An antibody Fv against a Spy/CpxP family chaperone

The binder covers two helical stretches of its target and the loops beside them, a surface rich in threonine and glutamine, with a few leucines and scattered charges. The target is a Spy/CpxP family protein refolding chaperone from the Bacteroidota/Chlorobiota group.

Target sequence: MKLHILRWLMPMLFGMVLLGQPLHAQDTDDIIEKLRLTQTQRDQVKKLREAFRKETEPMRAEINRLLEEEKALKKAAKVNTDQLKSVLKLRADKEVELSLALTTFVQNLEALFTPDQLKQWRALKEGK

Starting Fv: VH: EVQLQQSGPELVQPGASVKISCKTSGYSFSNALIHWVKQSHGKSLEWIGGILVAINDISYKQSFKDKATLTVDKSSSTAYMELNSLTSEDSAVYYCATNHFGYWGQGTLVTVSA VL: DILLTQSPAILSVSPGERVSFSCRASQSVKEGLHWFQQRINGSPRLLIEYATKLASGIPSRFSGSGSGTDFTLTINSVESEDIADYYCQQGEHLPITFGSGTKLEIK

Here is the predicted structure of the unmutated complex.
């Protein structure tokens, strides 16, 4: 389970690491393990993760496609700056969508926790 | 203040269906988990099922899988339970409750008359 | 399904007495055992979560203990407002289950 979760979270970290994010997906898994969740809560977390994965996979794929398009445009003998600007704007919009999906996913996780678990979760996120 | 307001009492004939509403306020409905519980007169509480609103994920106790249908309307912050093919054994008070059962509705009495 | 057996079915005590409610699970639920009060004509009210944690707004005369399969709810000095039915509940595993209940009466 831990190894499978780690492999699943690795692609997400690339987009987050570039911005120096205060909480990585690996840190989230480590904190969740400390919360002493019930089996019922663990099953709910798994379902939330699967729904998040399904929602965000096409977003990441589109971001990658736009990055490859940017590379191709920059290789031309004369760069079409209007088309490059359009590609960059589309990628930025998709990255906003991905970030909002992550924010919603964290809110959904927090809603599963008891008051004591939520307090512990917030303390561990702050390094306490 | 968190409130769960349920629809009023129902008096119905055998074989009918009933749909009970549970309107929430003061609570974040979009990521709520709403439970439904049956209490027959003078008896204990029986969990029917729950719905995780964020992803529309529904869990039922096996004995209620063909009896109850759980739905939500996010725009009105309301959860619903429909009970079908009613018999006298379905006569009970039905409750909705939040995740961890910290808040409960007032209960809806369903009476299935002969 | 995890069966929760509460005993006794009825407790009859005088005001000011200490009373204890027993709940036994058919298999381990770890600390995932919760206690509820239901007064006549009322909805259930959460008293104790996770075996020992006093819920918000619940008087300190209530306490809980136990883990695994054997759990106890205690009222250290019963008051007249404590007349109610008391239920244990587990959510460690689906389906969620409740105990049969113990009725508290005042002599």
């Amino acid at each position: 389970m831990k190894l499978h979760i780690l492999r699943w979270l690795m692609p997400m970290l690339f987009g987050m690491v570039l911005l120096g994010q205060p909480l990585h997906a690996q840190d989230t898994d480590d904190i969740i393990e400390k919360l002493r969740l019930t089996q019922t809560q663990r099953d709910q977390v798994k379902k939330l993760r699967e729904a998040f994965r399904k929602e965000t996979e096409p977003m990441r794929a589109e971001i990658n496609r736009l990055l490859e398009e940017e590379k191709a445009l920059k290789k031309a003998a004369k760069v079409n700056t209007d088309q490059l600007k359009s590609v960059l704007k589309l990628r930025a919009d998709k990255e906003v969508e991905l970030s909002l999906a992550l924010t919603t996913f964290v809110q959904n996780l927090e809603a599963l926790f008891t008051p004591d678990q939520l307090k512990q979760w917030r303390a561990l996120k702050e390094g306490k | 203040e968190v409130q769960l307001q349920q629809s009023g009492p129902e008096l119905v004939q055998p074989g009918a269906s009933v749909k009970i509403s549970c309107k929430t306020s003061g609570y974040s409905f979009s990521n709520a988990l709403i439970h439904w519980v049956k209490q027959s007169h003078g008896k204990s509480l029986e969990w029917i099922g729950g719905i995780l609103v964020a992803i529309n994920d529904i869990s039922y106790k096996q004995s209620f899988k063909d009896k109850a249908t759980l739905t939500v309307d996010k725009s009105s912050s309301t959860a619903y339970m429909e009970l079908n093919s009613l018999t006298s054994e379905d006569s009970a008070v039905y409750y909705c409750a939040t995740n961890h059962f910290g808040y409960w509705g007032q209960g809806t009495l369903v009476t299935v008359s002969a | 399904d995890i069966l929760l057996t509460q005993s006794p079915a009825i407790l009859s005590v005088s005001p000011g007495e200490r009373v204890s409610f027993s709940c036994r699970a058919s298999q381990s639920v770890k600390e995932g055992l919760h206690w509820f009060q239901q007064r006549i004509n009322g909805s259930p009210r959460l008293l104790i979560e996770y075996a020992t944690k006093l819920a918000s707004g619940i008087p300190s005369r209530f306490s809980g203990s136990g883990s695994g399969t054997d759990f106890t709810l205690t009222i250290n000095s019963v008051e007249s407002e404590d007349i109610a039915d008391y239920y244990c509940q587990q959510g460690e595993h689906l389906p969620i289950t409740f105990g049969s209940g113990t009725k508290l009466e005042i002599k």

All structures here, and all verdicts on whether binding rises, falls or holds, are computed rather than measured. Numbering is sequential along each chain. Binder residues are marked heavy or light, and unmarked residues are the target's. Each mutant is built on, and compared with, the best design so far, called the working design.

1. Heavy L52M and I55P alter CDR-H2, where heavy Leu52 rests on Leu48 and heavy Ile55 spans Lys47, Leu48 and Ala51. The mutant is a poorer predicted binder. The methionine keeps Leu48 and adds Gln44, but the proline reaches only Ala51, and heavy Ala54 leaves Asn108. Thinner coverage of the helix may be responsible.

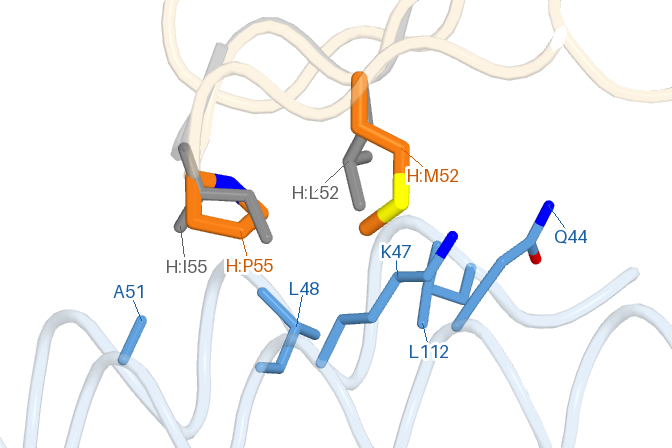
Heavy L52M and I55P near Lys47, Leu48 and Ala51, with old side chains gray, new ones orange and target residues blue. The close-ups each come from a single predicted structure, whose polar contacts are dashed; some don't hold up in repeat predictions, and the text doesn't count them.

2. Heavy D57F replaces a salt bridge to Lys47, while heavy H100V removes a CDR-H3 histidine that hydrogen-bonds to the Leu112 backbone and lies against Phe113 and Thr114. The pair is predicted to destabilize the complex severely. No reliable binding mode emerges, perhaps because neither new side chain can make polar contacts.

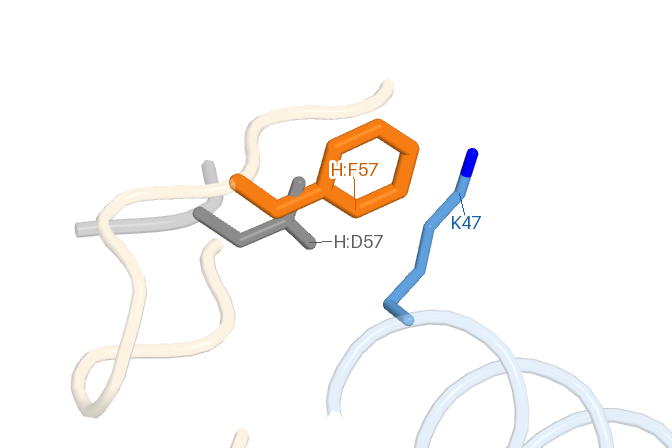
Heavy D57F beside Lys47.

3. Light Y50K changes a CDR-L2 tyrosine lying on Thr38 and Thr114, and light G91T a CDR-L3 glycine whose backbone bonds to Thr40. Together they are predicted to stabilize the complex, and both enter the working design. The lysine hydrogen-bonds to the Arg36 backbone, and the threonine preserves the Thr40 bond. Heavy Asn99 also bonds to the Ala111 backbone and light Glu49 meets Thr114, suggesting a closer overall fit.

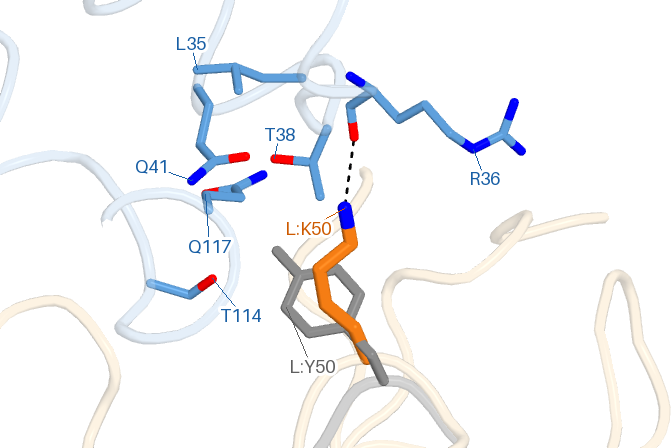
Light Y50K near Arg36, Thr38 and Thr114.

4. Heavy D57F again removes the Lys47 salt bridge, now with light T91G, which reverts the residue bonded to Thr40. A much weaker binder is expected. The phenylalanine touches Lys47 without pairing its charge, and although the glycine keeps its backbone bond, light Lys50 releases Arg36. Both the lost charge and a looser CDR-L3 could contribute.

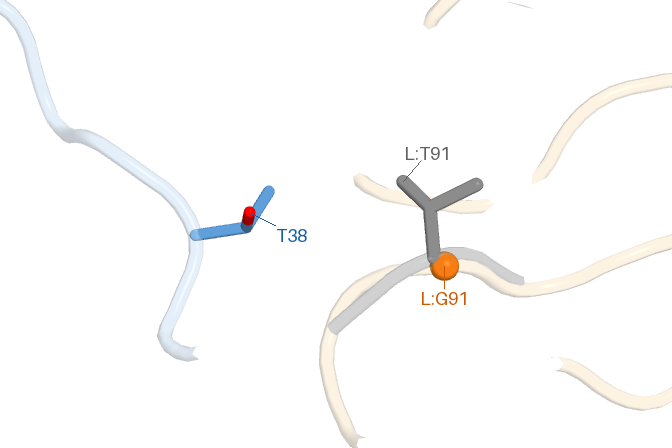
Light T91G beside Thr38.

5. Light E49T shortens a framework residue touching Thr114, and light E92A trims a CDR-L3 residue that lies on Thr38 and bonds through its backbone to Thr40. This mutant is a far poorer predicted binder. The threonine makes no lasting contact, and the alanine loses Thr38 while keeping a backbone link to Thr40. Both side chains may be too short.

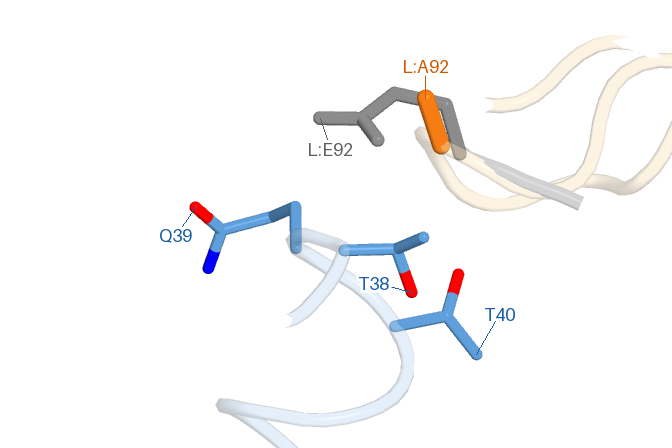
Light E92A near Thr38, Gln39 and Thr40.

6. Heavy I55N puts an amide where isoleucine covers Lys47, Leu48 and Ala51, and light E49Q neutralizes the glutamate against Thr114. The complex is predicted to be greatly destabilized. The binder cannot be placed with confidence, though a polar group plausibly suits that nonpolar patch badly.

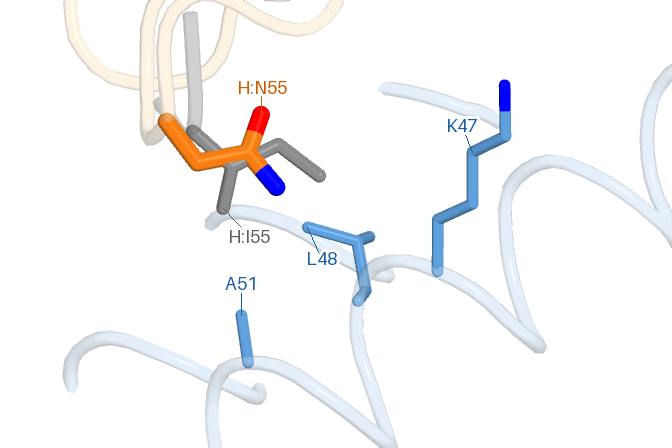
Heavy I55N near Lys47, Leu48 and Ala51.

7. Heavy L33Y enlarges a CDR-H1 residue that grazes Gln44, and heavy L52V shrinks the leucine on Leu48. The result is expected to be a much weaker binder. With no dependable model of the complex, crowding by tyrosine and insufficient reach by valine remain conjectures.

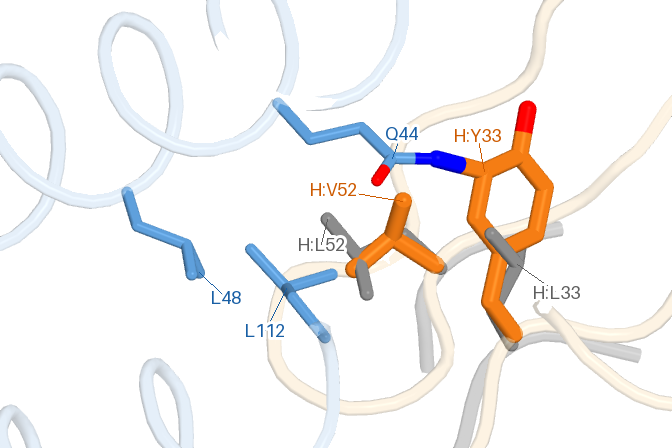
Heavy L33Y and L52V near Gln44 and Leu48.

8. Heavy D57A removes the acid paired with Lys47, and light L94I shifts the branching of a side chain resting on Thr40. These edits are predicted to destabilize the complex sharply. Its geometry is uncertain, but the result resembles the earlier losses of this salt bridge.

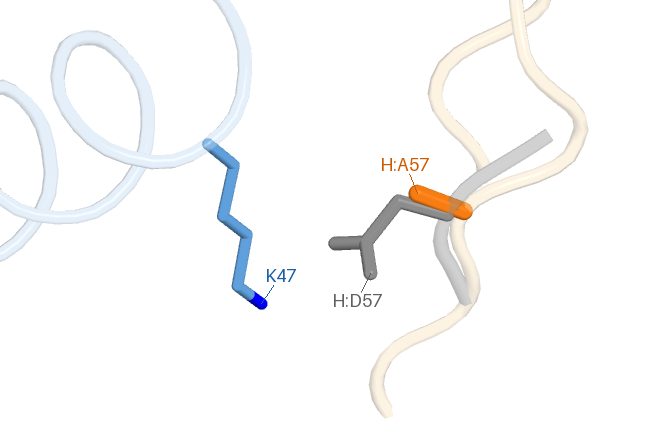
Heavy D57A beside Lys47, with the mutant laid onto the earlier design's pose.

9. Heavy A54H and light E92F introduce rings where alanine touches Asn108 and glutamate lies along Thr38 and Thr40. The mutant is a far poorer predicted binder. No convincing arrangement is found, and either ring might be too bulky for its site.

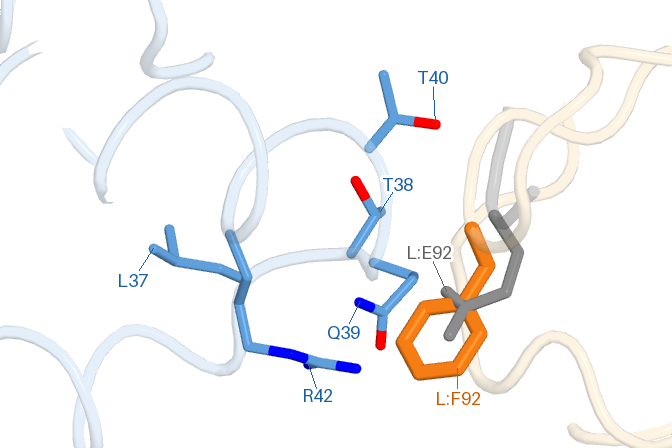
Light E92F near Thr38, Gln39 and Thr40.

10. Heavy N31V replaces an asparagine that bonds to the Gln107 backbone and touches Asn108 and Ala111, while light E49D shortens the acid against Thr114. A weaker binder is expected. Both new residues retain their neighbors, but the valine side chain cannot hydrogen-bond, which may explain part of the cost.

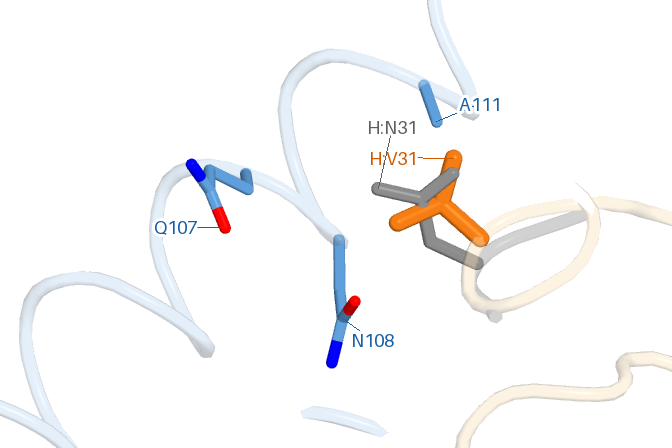
Heavy N31V near Gln107, Asn108 and Ala111.

11. Heavy L33N changes the leucine skimming Gln44, and light K50L the lysine bonded to the Arg36 backbone. The mutant is a better predicted binder and becomes the working design. The asparagine hydrogen-bonds to Gln44, heavy Leu52 now touches that residue too, and light Leu50 settles against Thr114 and Gln117. Amide pairing and new packing apparently outweigh lost bonds to the Arg36, Gln107 and Leu112 backbones.

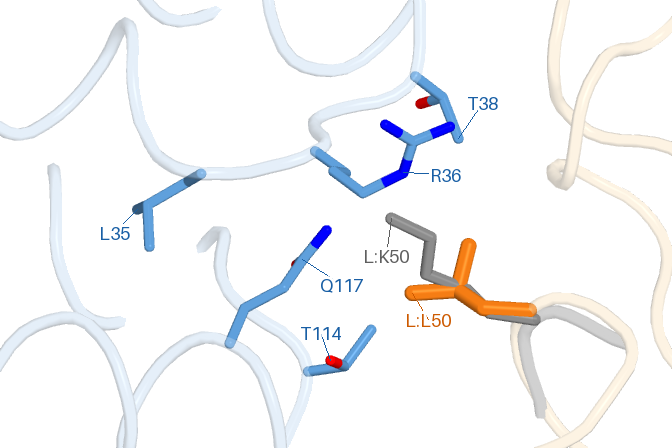
Light K50L near Arg36, Thr114 and Gln117.

12. Light L50R puts a charge where leucine meets Thr114 and Gln117, and light E92D shortens the glutamate along Thr38, Gln39 and Thr40. The combination is predicted to destabilize the complex. Yet the arginine forms a salt bridge with Asp116, and the aspartate keeps its partners. Position 50 loses Thr114, but the contacts offer no clear explanation.

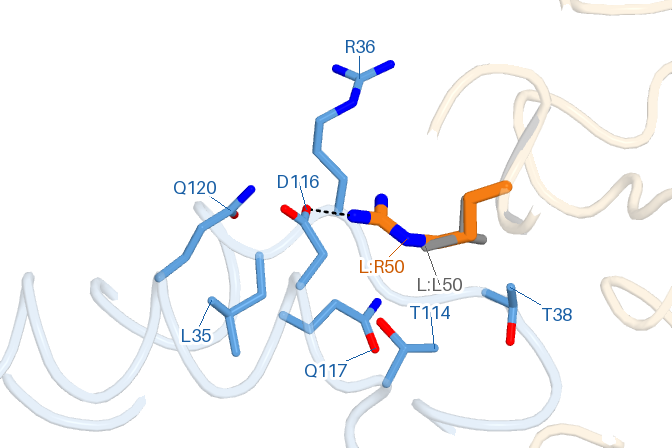
Light L50R near Thr114, Asp116 and Gln117.

13. Heavy Y27G removes a ring that brushes Ala111, and light L50I reshapes the side chain on Thr114 and Gln117. Predicted binding is essentially unchanged, and the working design stands. The glycine has no stable contact and the isoleucine keeps only Thr114, but new hydrogen bonds from heavy Asn31 to Asn108 and heavy His100 to the Phe113 backbone may compensate.

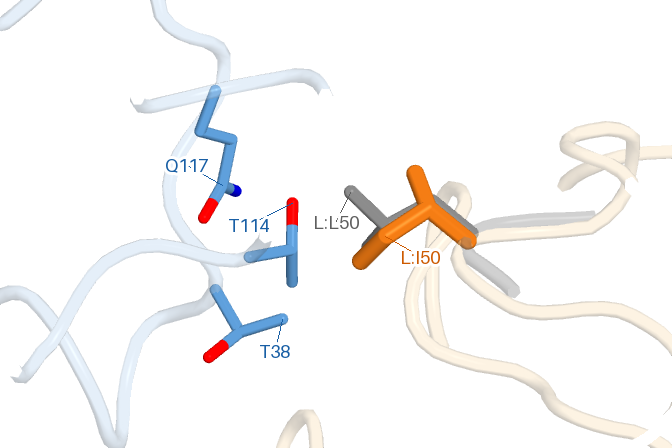
Light L50I near Thr114 and Gln117.

14. Heavy L52I alters the leucine against Gln44 and Leu48, and light E49T the glutamate on Thr114. This mutant is expected to be a weaker binder. The isoleucine loses Leu48, the threonine scarcely reaches Thr114, and heavy Asn33 no longer bonds to Gln44. Branching close to the backbone may limit reach at both positions.

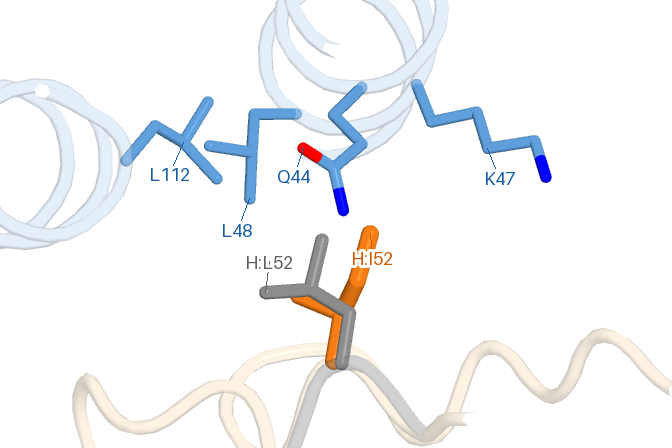
Heavy L52I near Gln44 and Leu48.

15. Light K53Y replaces the salt bridge to Asp116, and light H93Y a histidine in slight contact with Gln39 and Thr40. The complex is predicted to be about as stable as before, and neither edit is kept. The tyrosines lie against Asp116 and Gln39, respectively, so packing may make up for the lost ion pair.

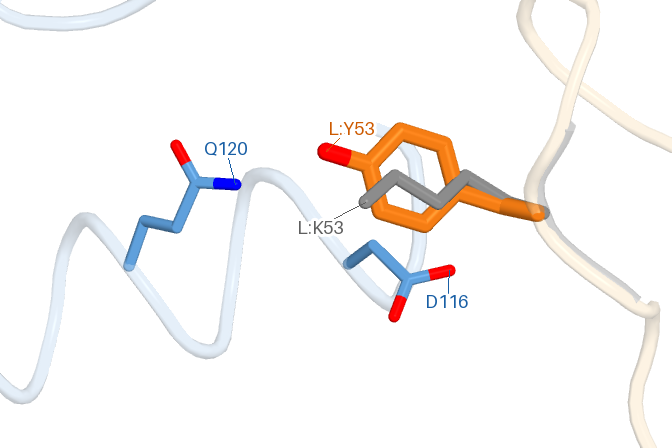
Light K53Y near Asp116 and Gln120.

16. Light L50Y restores tyrosine in place of the leucine on Thr114 and Gln117, while light L94E makes the leucine on Thr40 acidic. The mutant is a much poorer predicted binder. The tyrosine hydrogen-bonds to Gln117 and to the Arg36 and Thr38 backbones, but leaves Thr114, and the glutamate hardly meets Thr40. The lost packing seems to count for more than the added bonds.

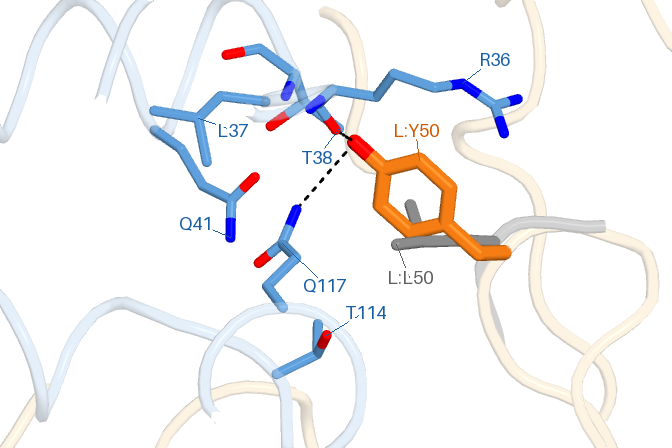
Light L50Y near Arg36, Thr38, Thr114 and Gln117.

17. Light G32F adds a ring to CDR-L1 where glycine just reaches Thr38, and light L94A cuts back the leucine on Thr40. The edits are predicted to destabilize the complex strongly. The phenylalanine covers Arg36, Leu37 and Thr38, but the alanine only grazes Gln39 and Thr40, light Thr91 loses its Thr40 bond, and light Leu50 slips from Thr114 and Gln117 onto Asp116. The ring may be wedging the light chain out of place.

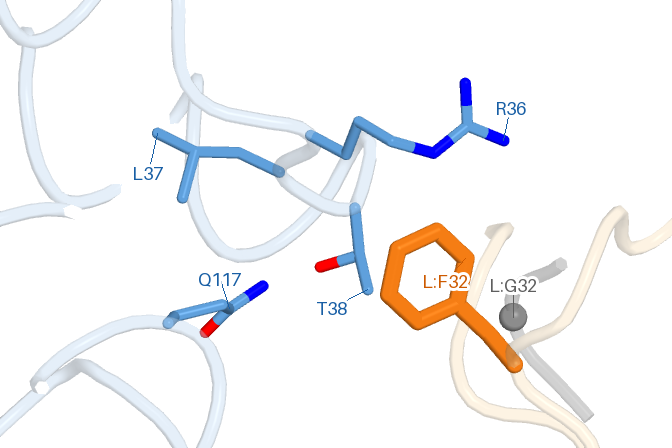
Light G32F near Arg36, Leu37 and Thr38.

The best design overall is mutant 11, which carries heavy L33N and light Y50L and G91T. It is a far better predicted binder than the start, with a confidently modelled interface.

Final Fv: VH: EVQLQQSGPELVQPGASVKISCKTSGYSFSNANIHWVKQSHGKSLEWIGGILVAINDISYKQSFKDKATLTVDKSSSTAYMELNSLTSEDSAVYYCATNHFGYWGQGTLVTVSA VL: DILLTQSPAILSVSPGERVSFSCRASQSVKEGLHWFQQRINGSPRLLIELATKLASGIPSRFSGSGSGTDFTLTINSVESEDIADYYCQQTEHLPITFGSGTKLEIK

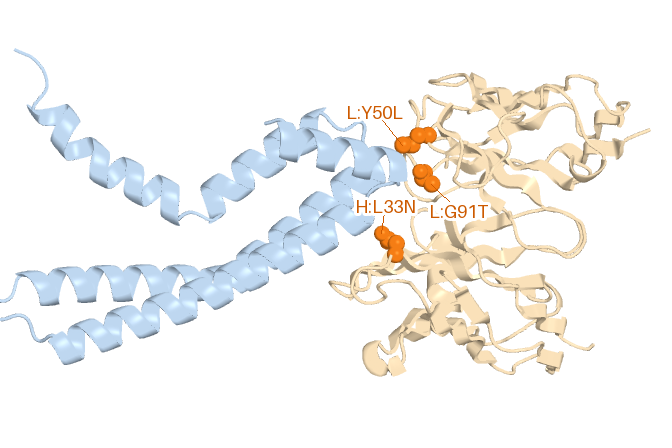
The final complex, with the target pale blue, the binder pale orange and side chains that differ from the start as orange spheres.

Because the edits come in pairs, the preferences of single positions are inferences. On the heavy chain, the predictions favor leucine at 52 and isoleucine at 55 to cover the patch around Leu48, aspartate at 57 to pair with Lys47, and asparagine at 33 to bond with Gln44. They also favor keeping heavy Asn31 and Ala54 against Asn108, and heavy His100 against Thr114.

On the light chain, they favor leucine or isoleucine at 50 and glutamate at 49 against Thr114. Light Thr91 and Glu92 hold Thr40 through their backbones, with light Leu94 packed alongside. Light Glu31 and Lys53 pair with Arg36 and Asp116, although the latter bridge appears replaceable.

The predictions argue against removing the charge at heavy 57, shortening or reshaping the leucines at heavy 52 and light 94, and placing rings at heavy 33 or 54 or light 32 or 92. Extra hydrogen bonds and salt bridges do not reliably improve predicted binding when existing packing is given up.